Design review of a minibinder for E2/UBC family protein E

The target was E2/UBC family protein E from Actinomycetes, possibly a single domain of it. Its binding site ran from a helix through a short loop onto neighbouring strands, offering small hydrophobic side chains, exposed backbone and some acidic groups.

Target sequence: MALADLQEALIAEGYAASITGDFVTFPYVVPVGAHAGTTVQIGLQAPDFPINPPGGVHVSPRLQHPGDSAHHASTLGPAWIYWSRPYPDWPQSARSASDYLAHLRKLFSQFVATAA

Starting binder, 66 residues: MEVEEMTKKELAKEIKRLFRELSRKDPKKYPGIANKKAFDKFLRTEPEENLRKFLRILRRHLKELQ

Predicted structure:
């Protein structure tokens, strides 16, 4: 129900969203930041969507997000990493897949190239 | 019309056609396929029954716009 609603909303946004266990997964072309143009797989657990957002982002291949300690093992397997990055303004949003995709864009925008 | 009788190739073609139609009718809500290459790979690798579910979702969305 909640997870299927997220899948349907991502499909409407033009994403190839599939359900695997408790996750919606979809290929995502990174739109901004140092990884722009790269295709990654995004995995989202969303037991209470749209009341609550996904708790964080599962990503494959493993990318180290900028910041101190938001990386955890992913239950999707060893090729994935989990970014524990909450969406605190979710109650003030339209609580849509589009709002969560904006959150994803913001997270990827934080990757910057390091010049020597 | 009969989703259960469509081949995987037919399902993929119809899915893409419906995305174009949805995007034409309401481009704000349906911006179109986010990445064509990744979507084509999905259509090739996804189980046929999941493509049927995908197509049924798109048909319902198109009906709701009419």
């Amino acid at each position: 129900m909640a997870l299927a609603d997220l899948q349907e909303a991502l499909i409407a946004e033009g994403y190839a969203a599939s359900i695997t266990g408790d996750f919606v997964t979809f290929p995502y072309v990174v739109p901004v930041g140092a990884h722009a143009g790269t295709t990654v797989q995004i995995g989202l657990q969303a037991p209470d969507f749209p009341i609550n957002p996904p708790g964080g982002v599962h990503v494959s291949p493993r990318l180290q997000h900028p910041g101190d300690s938001a990386h955890h093992a992913s239950t999707l397997g060893p090729a994935w990493i989990y970014w524990s990055r909450p969406y605190p303004d979710w109650p003030q949003s339209a609580r849509s897949a589009s709002d969560y995709l904006a959150h994803l864009r913001k997270l990827f925008s934080q990757f910057v190239a390091t010049a020597a | 019309m009969e989703v259960e009788e469509m081949t995987k190739k037919e399902l993929a073609k119809e899915i893409k056609r419906l995305f174009r139609e949805l995007s034409r009718k309401d481009p704000k809500k349906y911006p179109g396929i986010a990445n064509k290459k990744a979507f084509d790979k999905f259509l090739r690798t996804e189980p046929e029954e999941n493509l049927r579910k995908f197509l049924r979702i798109l048909r319902r969305h198109l009906k709701e716009l009419q």

Nothing was measured; all structures and outcomes were computed predictions.

In the starting model, binder Phe19, Phe39, Phe42, Phe54 and Ile57 covered the patch around target Ile11 and Ala16. A binder loop followed target residues 12 to 15, with a backbone hydrogen bond from its Ala34 to target Gly14, while binder Arg60 and His61 engaged target Glu8. Every swap was made in the binder and judged against the parent sequence, meaning the best design at the time.

The model suggested that Pro31 to Leu, Leu58 to Arg and His61 to Met left affinity lower than before. Pro31 had rested on target Glu13, and His61 had hydrogen-bonded to target Glu8. No reliable pose emerged, perhaps because the loop lost rigidity and methionine could not replace that bond.

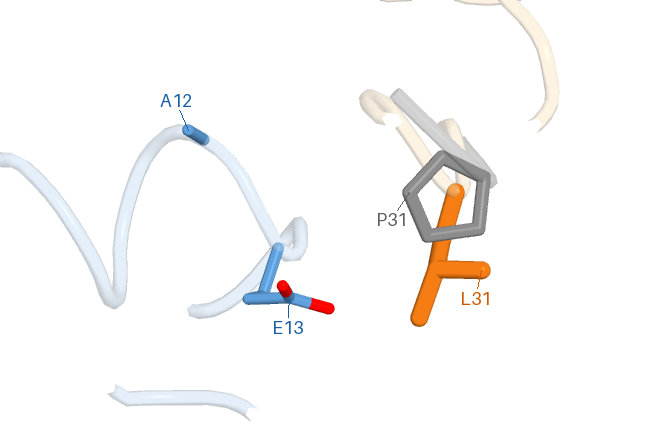
Pro31 to Leu overlaid on the parent pose, with the old side chain gray, the new one orange, and target Ala12 and Glu13 blue. The close-ups each come from a single predicted structure, whose polar contacts are dashed; a bond that most other predictions lack is treated as absent in the text.

The predicted effect of Gly32 to His with Phe42 to Leu was a reduction in binding. Gly32 had skimmed target Glu13 and Gly14, while Phe42, in the second helix, covered target Ala16. Placement became uncertain; a crowded loop or reduced coverage could explain it.

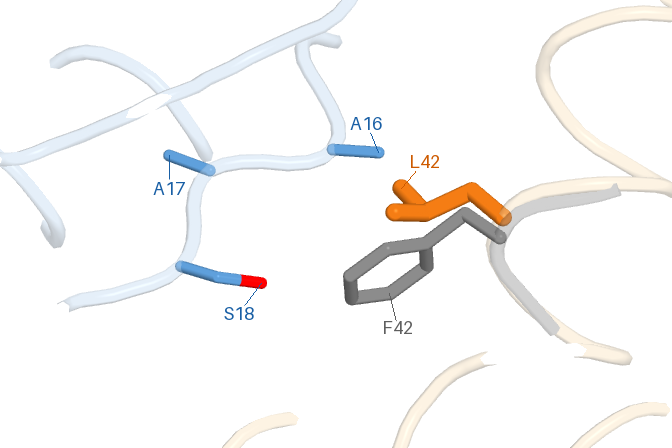
Phe42 to Leu overlaid on the parent pose, near target Ala16 and Ser18.

As for Ser23 to His with Ala38 to Glu, the binder ended up binding far better in the model. Position 23, in the first helix, made no lasting target contact either way. Ala38, in the second, had touched target Pro27; glutamate kept that contact and also packed against and hydrogen-bonded to target Thr39. Its reach was the likelier cause, though neither swap was tested alone. Both entered the parent sequence.

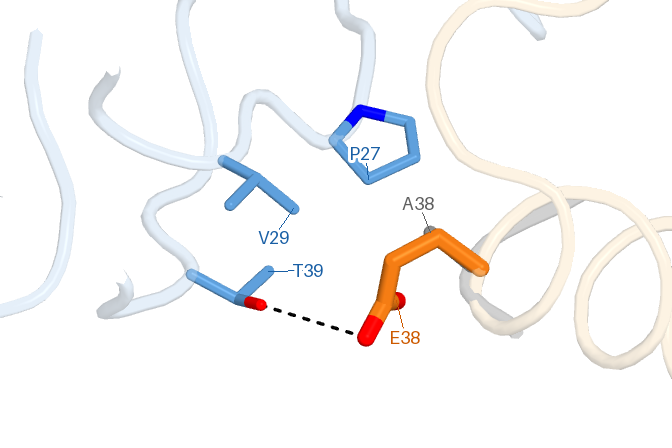
Ala38 to Glu beside target Pro27, Val29 and Thr39.

The variant with Ile33 to Gln and Glu38 to Arg was expected to lose much of its affinity. Loop residue Ile33 had only grazed target Gly14. The complex could not be modelled confidently, possibly because arginine reversed the charge and removed the hydrogen-bond acceptor facing target Thr39.

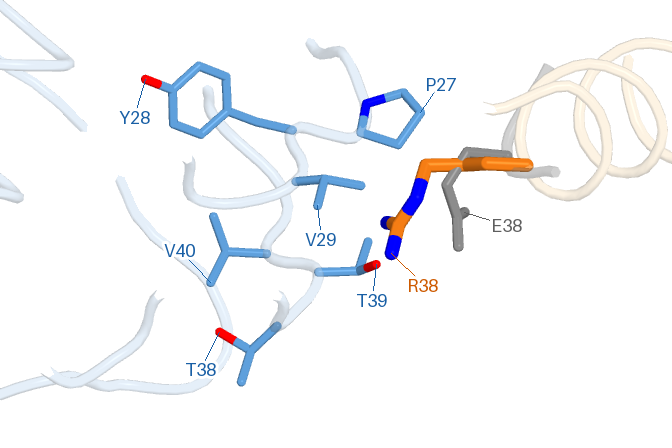
Glu38 to Arg overlaid on the parent pose, near target Pro27 and Thr39.

With Ala34 to Leu, Glu38 to Asp and Phe42 to Asp, the predicted grip loosened sharply. No dependable pose remained. Leucine may have crowded the backbone bond to target Gly14, while the aspartates may have fallen short of target Thr39 and put charge against target Ala16.

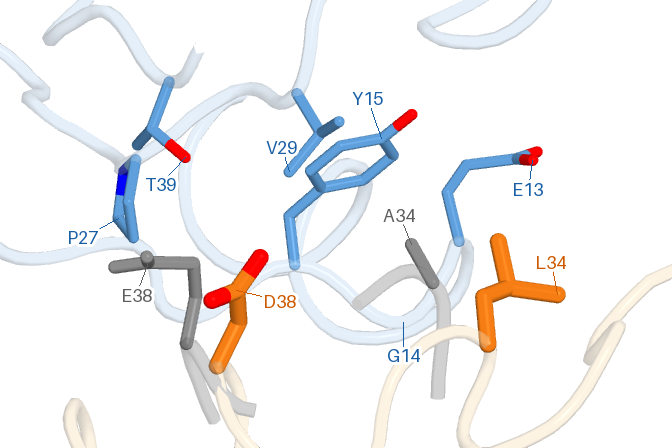
Ala34 to Leu and Glu38 to Asp overlaid on the parent pose, near target Gly14 and Thr39.

The model suggested that Asn35 to Leu with Phe54 to Val left affinity far lower. In the loop, Leu35 extended its contact from target Val29 to target Pro27 and Tyr28, and binder Phe39 gained target Tyr15. However, Val54, in the third helix, kept target Ile11 but lost target Ala16, and Glu38 lost its hydrogen bond. The extra packing apparently could not repay those losses.

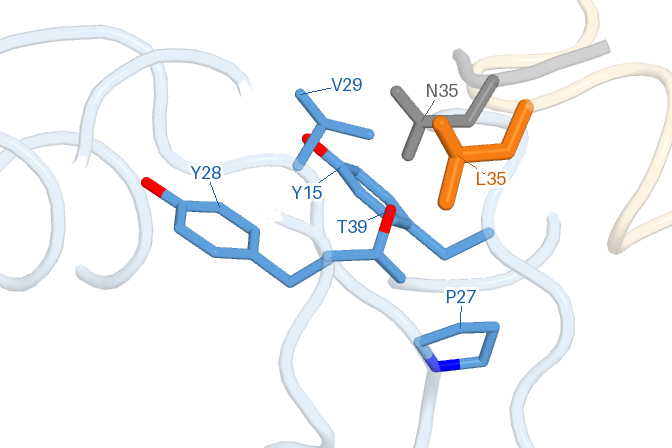
Asn35 to Leu beside target Pro27, Tyr28 and Val29.

The computed effect of Phe19 to Met with Phe54 to Val was an improvement in binding, and both were carried forward. Met19, in the first helix, retained target Gly14, but it and Ile57 lost target Ile11. Val54 again touched only target Ile11, and Phe39 again gained target Tyr15. These contacts did not readily explain the gain. Since both variants shared Val54, the preceding loss may have come from Leu35, unless Met19 compensated here.

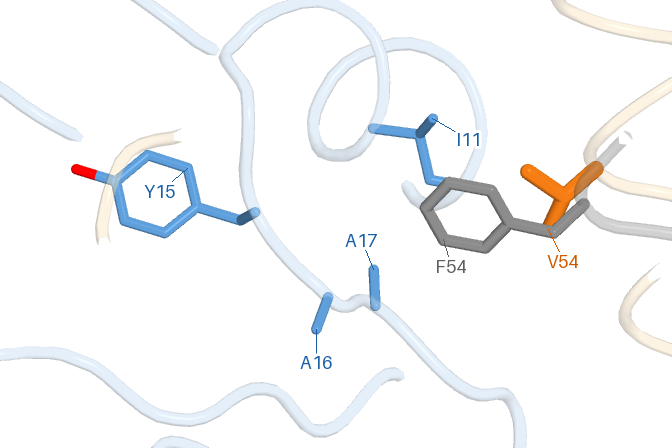
Phe54 to Val beside target Ile11 and Ala16.

As for Ile33 to Met, Phe39 to Met and Val54 to Phe, the binder ended up with better predicted binding. Met33 still only brushed target Gly14, and Met39, in the second helix, kept target Ala16 while giving up target Tyr15. The restored Phe54 spanned target Ile11 and Ala16, and Ile57 regained target Ile11. Flexible methionines may have let the ring settle over this patch. All three swaps joined the parent sequence.

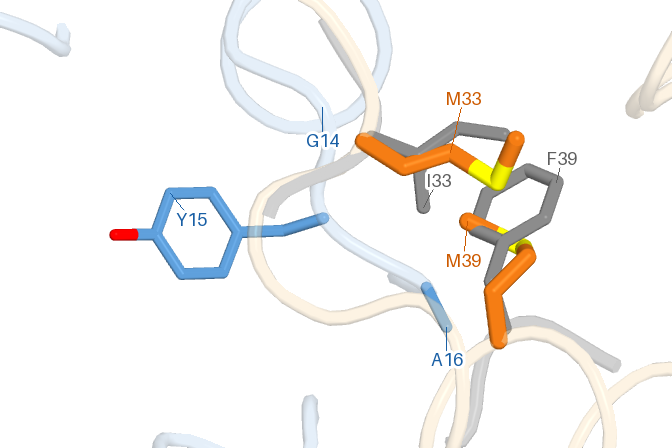
Phe39 to Met and Ile33 to Met beside target Gly14, Tyr15 and Ala16.

The variant with Tyr30 to Phe and Glu38 to Leu was predicted to lose affinity heavily. Tyr30 had lain against target Ala12, and its swap removed only a hydroxyl. The unresolved pose more plausibly reflected leucine's inability to hydrogen-bond to target Thr39.

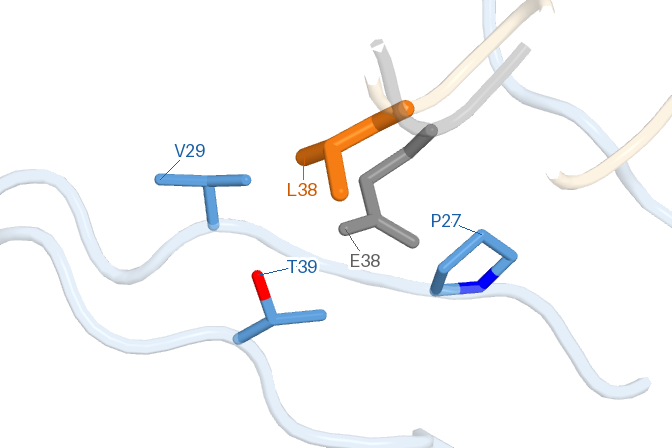
Glu38 to Leu overlaid on the parent pose, near target Pro27 and Thr39.

With Lys29 to Tyr and Ile57 to Arg, the modelled grip loosened greatly. Lys29 had scarcely reached target Ala12, whereas Ile57, in the third helix, had packed against target Glu8 and Ile11. The binder found no convincing position, suggesting that arginine suited this partly hydrophobic spot poorly despite the nearby acid.

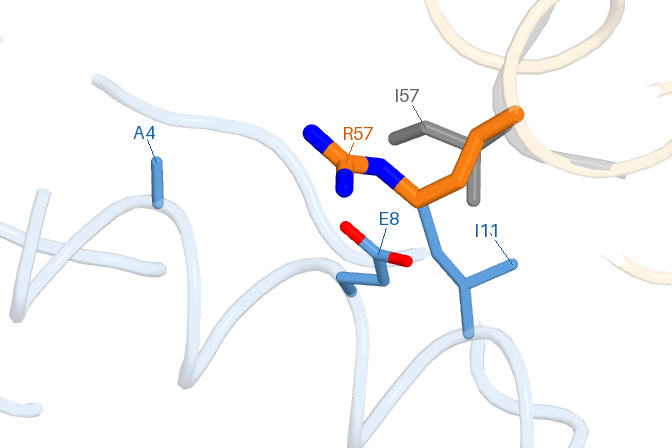
Ile57 to Arg overlaid on the parent pose, near target Glu8 and Ile11.

The model suggested that Lys29 to Gln, Pro31 to Gln and Leu58 to Ile left affinity much lower. Only Pro31 had made a substantial contact, with target Glu13. Docking became unreliable, perhaps because proline had held the loop in shape.

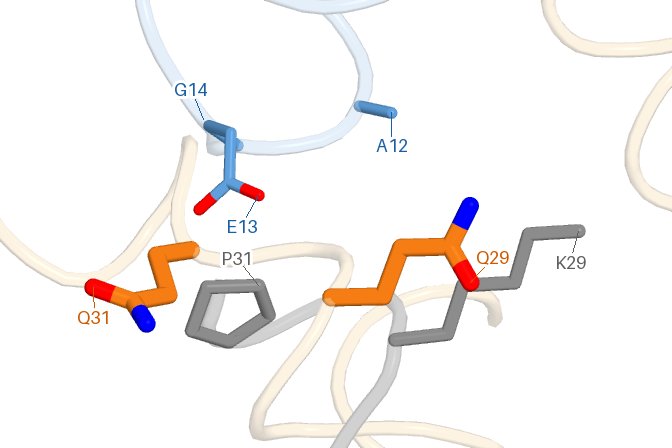
Pro31 to Gln and Lys29 to Gln overlaid on the parent pose, near target Ala12 and Glu13.

The predicted effect of Glu38 to Lys, Phe42 to Tyr and Arg60 to Ile was a large reduction in binding. The swaps removed the hydrogen-bond partner of target Thr39 and the salt-bridge partner of target Glu8, and added a hydroxyl to the ring that had covered target Ala16 and Ser18. Any of these could have left the pose undetermined.

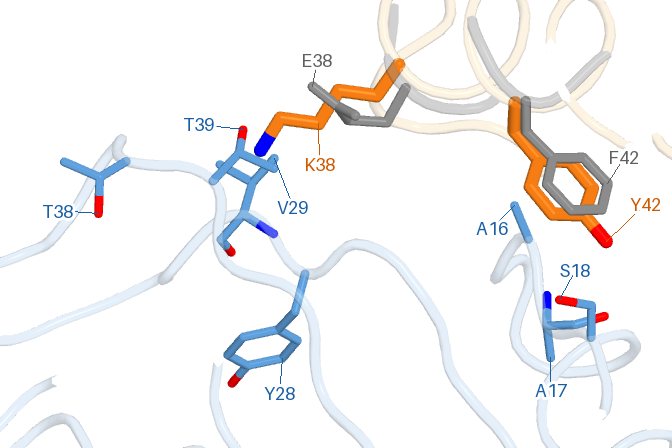
Glu38 to Lys and Phe42 to Tyr overlaid on the parent pose, near target Ala16 and Thr39.

As for Phe54 to Lys with Arg60 to Asn, the binder ended up binding far worse in the model, with no trustworthy placement. Lysine probably brought an unpaired charge to target Ile11 and Ala16, and neutral asparagine could not form the salt bridge to target Glu8.

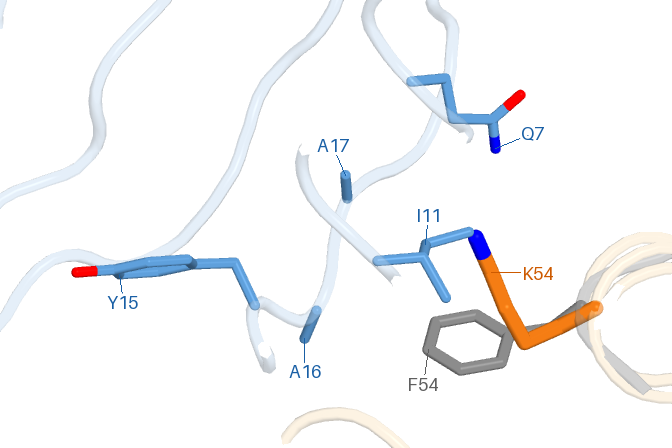
Phe54 to Lys overlaid on the parent pose, near target Ile11 and Ala16.

The variant with Lys36 to Trp and Glu38 to Asp was expected to lose a great deal of affinity, and its pose was unclear. Lys36 had made no stable target contact, so suspicion fell on the shorter acid's reach toward target Thr39, although tryptophan could have disturbed the second helix.

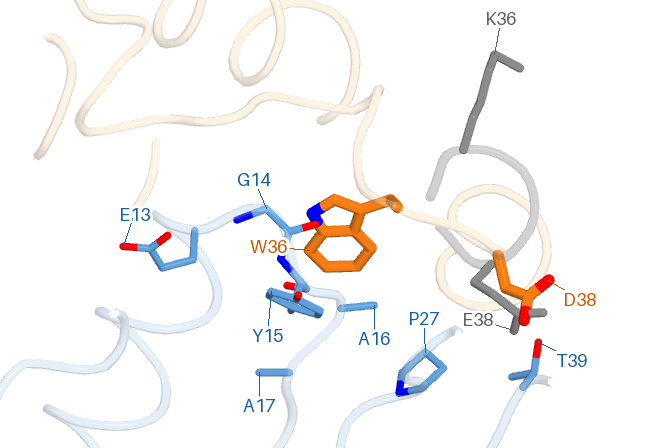
Glu38 to Asp and Lys36 to Trp overlaid on the parent pose, near target Tyr15 and Thr39.

With Phe42 to Lys and Glu46 to Ser, the computed grip loosened markedly. Phe42 had covered target Ala16 and Ser18, and loop residue Glu46 had hydrogen-bonded to that serine. The model settled on no clear arrangement, plausibly because charge replaced the ring and Ser46 lacked reach.

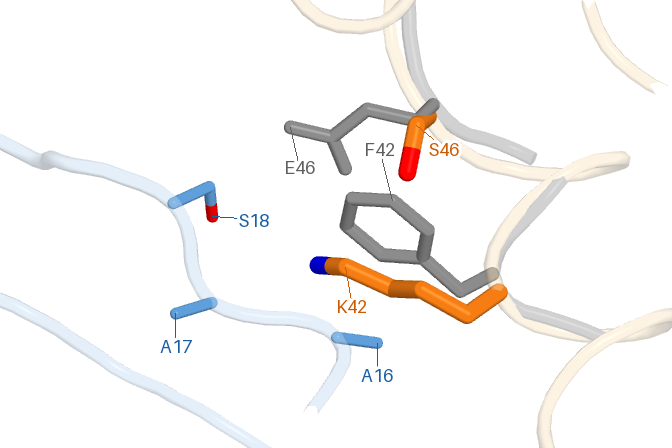
Phe42 to Lys and Glu46 to Ser overlaid on the parent pose, near target Ala16 and Ser18.

The model suggested that Tyr30 to Trp, Phe42 to Met and Ile57 to Gln left affinity far lower. The binder moved to another surface: Trp30 met target Ala73 and Thr75, Met42 lay on target residues 77 to 79, and Gln57 hydrogen-bonded to target Arg62. These new contacts probably signalled loss of the original fit more than a useful second site.

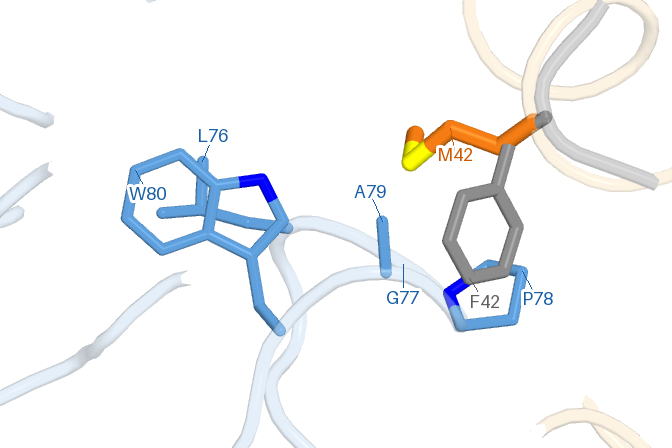
Phe42 to Met, with the old binder overlaid on the new pose, near target Gly77, Pro78 and Ala79.

The predicted effect of Gly32 to Arg with Phe42 to Leu was a steep reduction in binding, without a credible pose. As before, a bulky replacement for glycine near target Glu13 and Gly14 accompanied loss of the ring over target Ala16, so the two causes could not be separated.

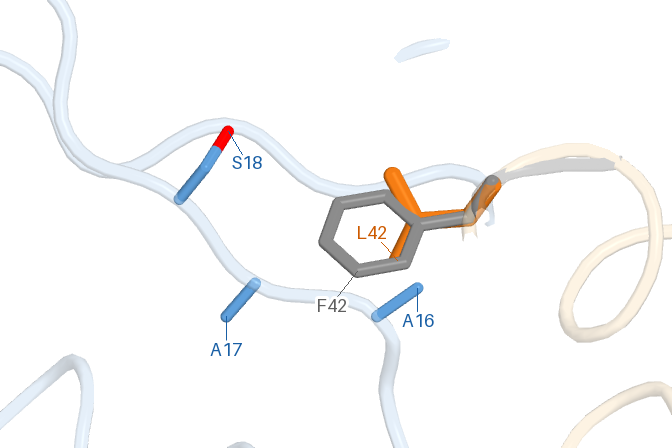
Phe42 to Leu overlaid on the parent pose, near target Ala16 and Ser18.

As for Asn35 to Asp, Glu38 to Arg and Ile57 to Thr, the binder ended up with far worse predicted binding and could not be placed reliably. Likely costs included charge beside target Val29, loss of the acceptor for target Thr39 and thinner packing on target Ile11.

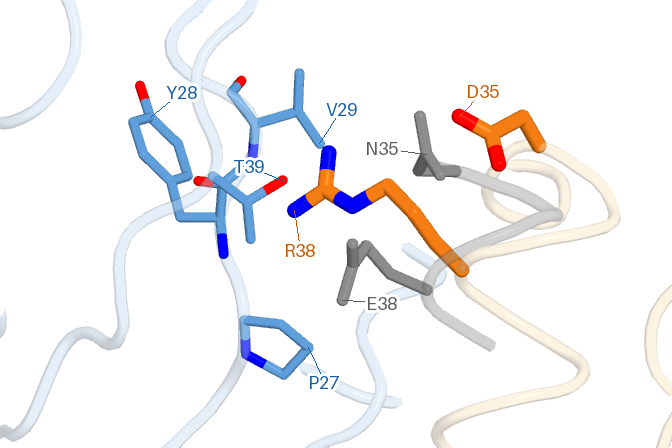
Glu38 to Arg and Asn35 to Asp overlaid on the parent pose, near target Val29 and Thr39.

The best design overall carried Phe19 to Met, Ser23 to His, Ile33 to Met, Ala38 to Glu and Phe39 to Met, with Phe54 restored. It was predicted to bind far better than the start, through a confidently modelled interface.

Final binder: MEVEEMTKKELAKEIKRLMRELHRKDPKKYPGMANKKEMDKFLRTEPEENLRKFLRILRRHLKELQ

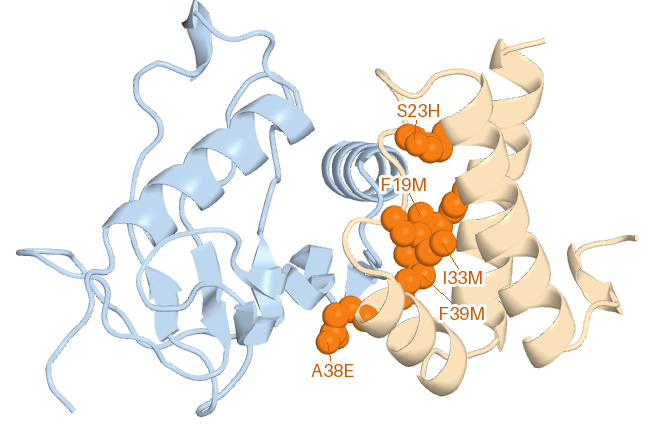
The final complex, with the target pale blue, the binder pale orange and side chains that differ from the start as orange spheres.

The predictions favored a hydrophobic centre, with binder Phe42, Phe54 and Ile57 over target Ile11 and Ala16, flanked by Met19 and Met39. Valine was workable at 54 in one setting. They also favored a loop retaining Tyr30, Pro31, Gly32, Ala34 and Asn35, with its backbone bond to target Gly14. Around that centre, the preferred design paired Glu38 with target Thr39, Glu46 with target Ser18, Lys53 with target Gln7, and Arg60 and His61 with target Glu8.

Because swaps always came in groups, individual preferences remained inferences. The most consistent were for glutamate at 38, over shorter, hydrophobic or positive side chains, and for phenylalanine at 42. The predictions also argued against charged or polar residues at 54 and 57, added bulk at 32 or 34, and removal of the loop's proline.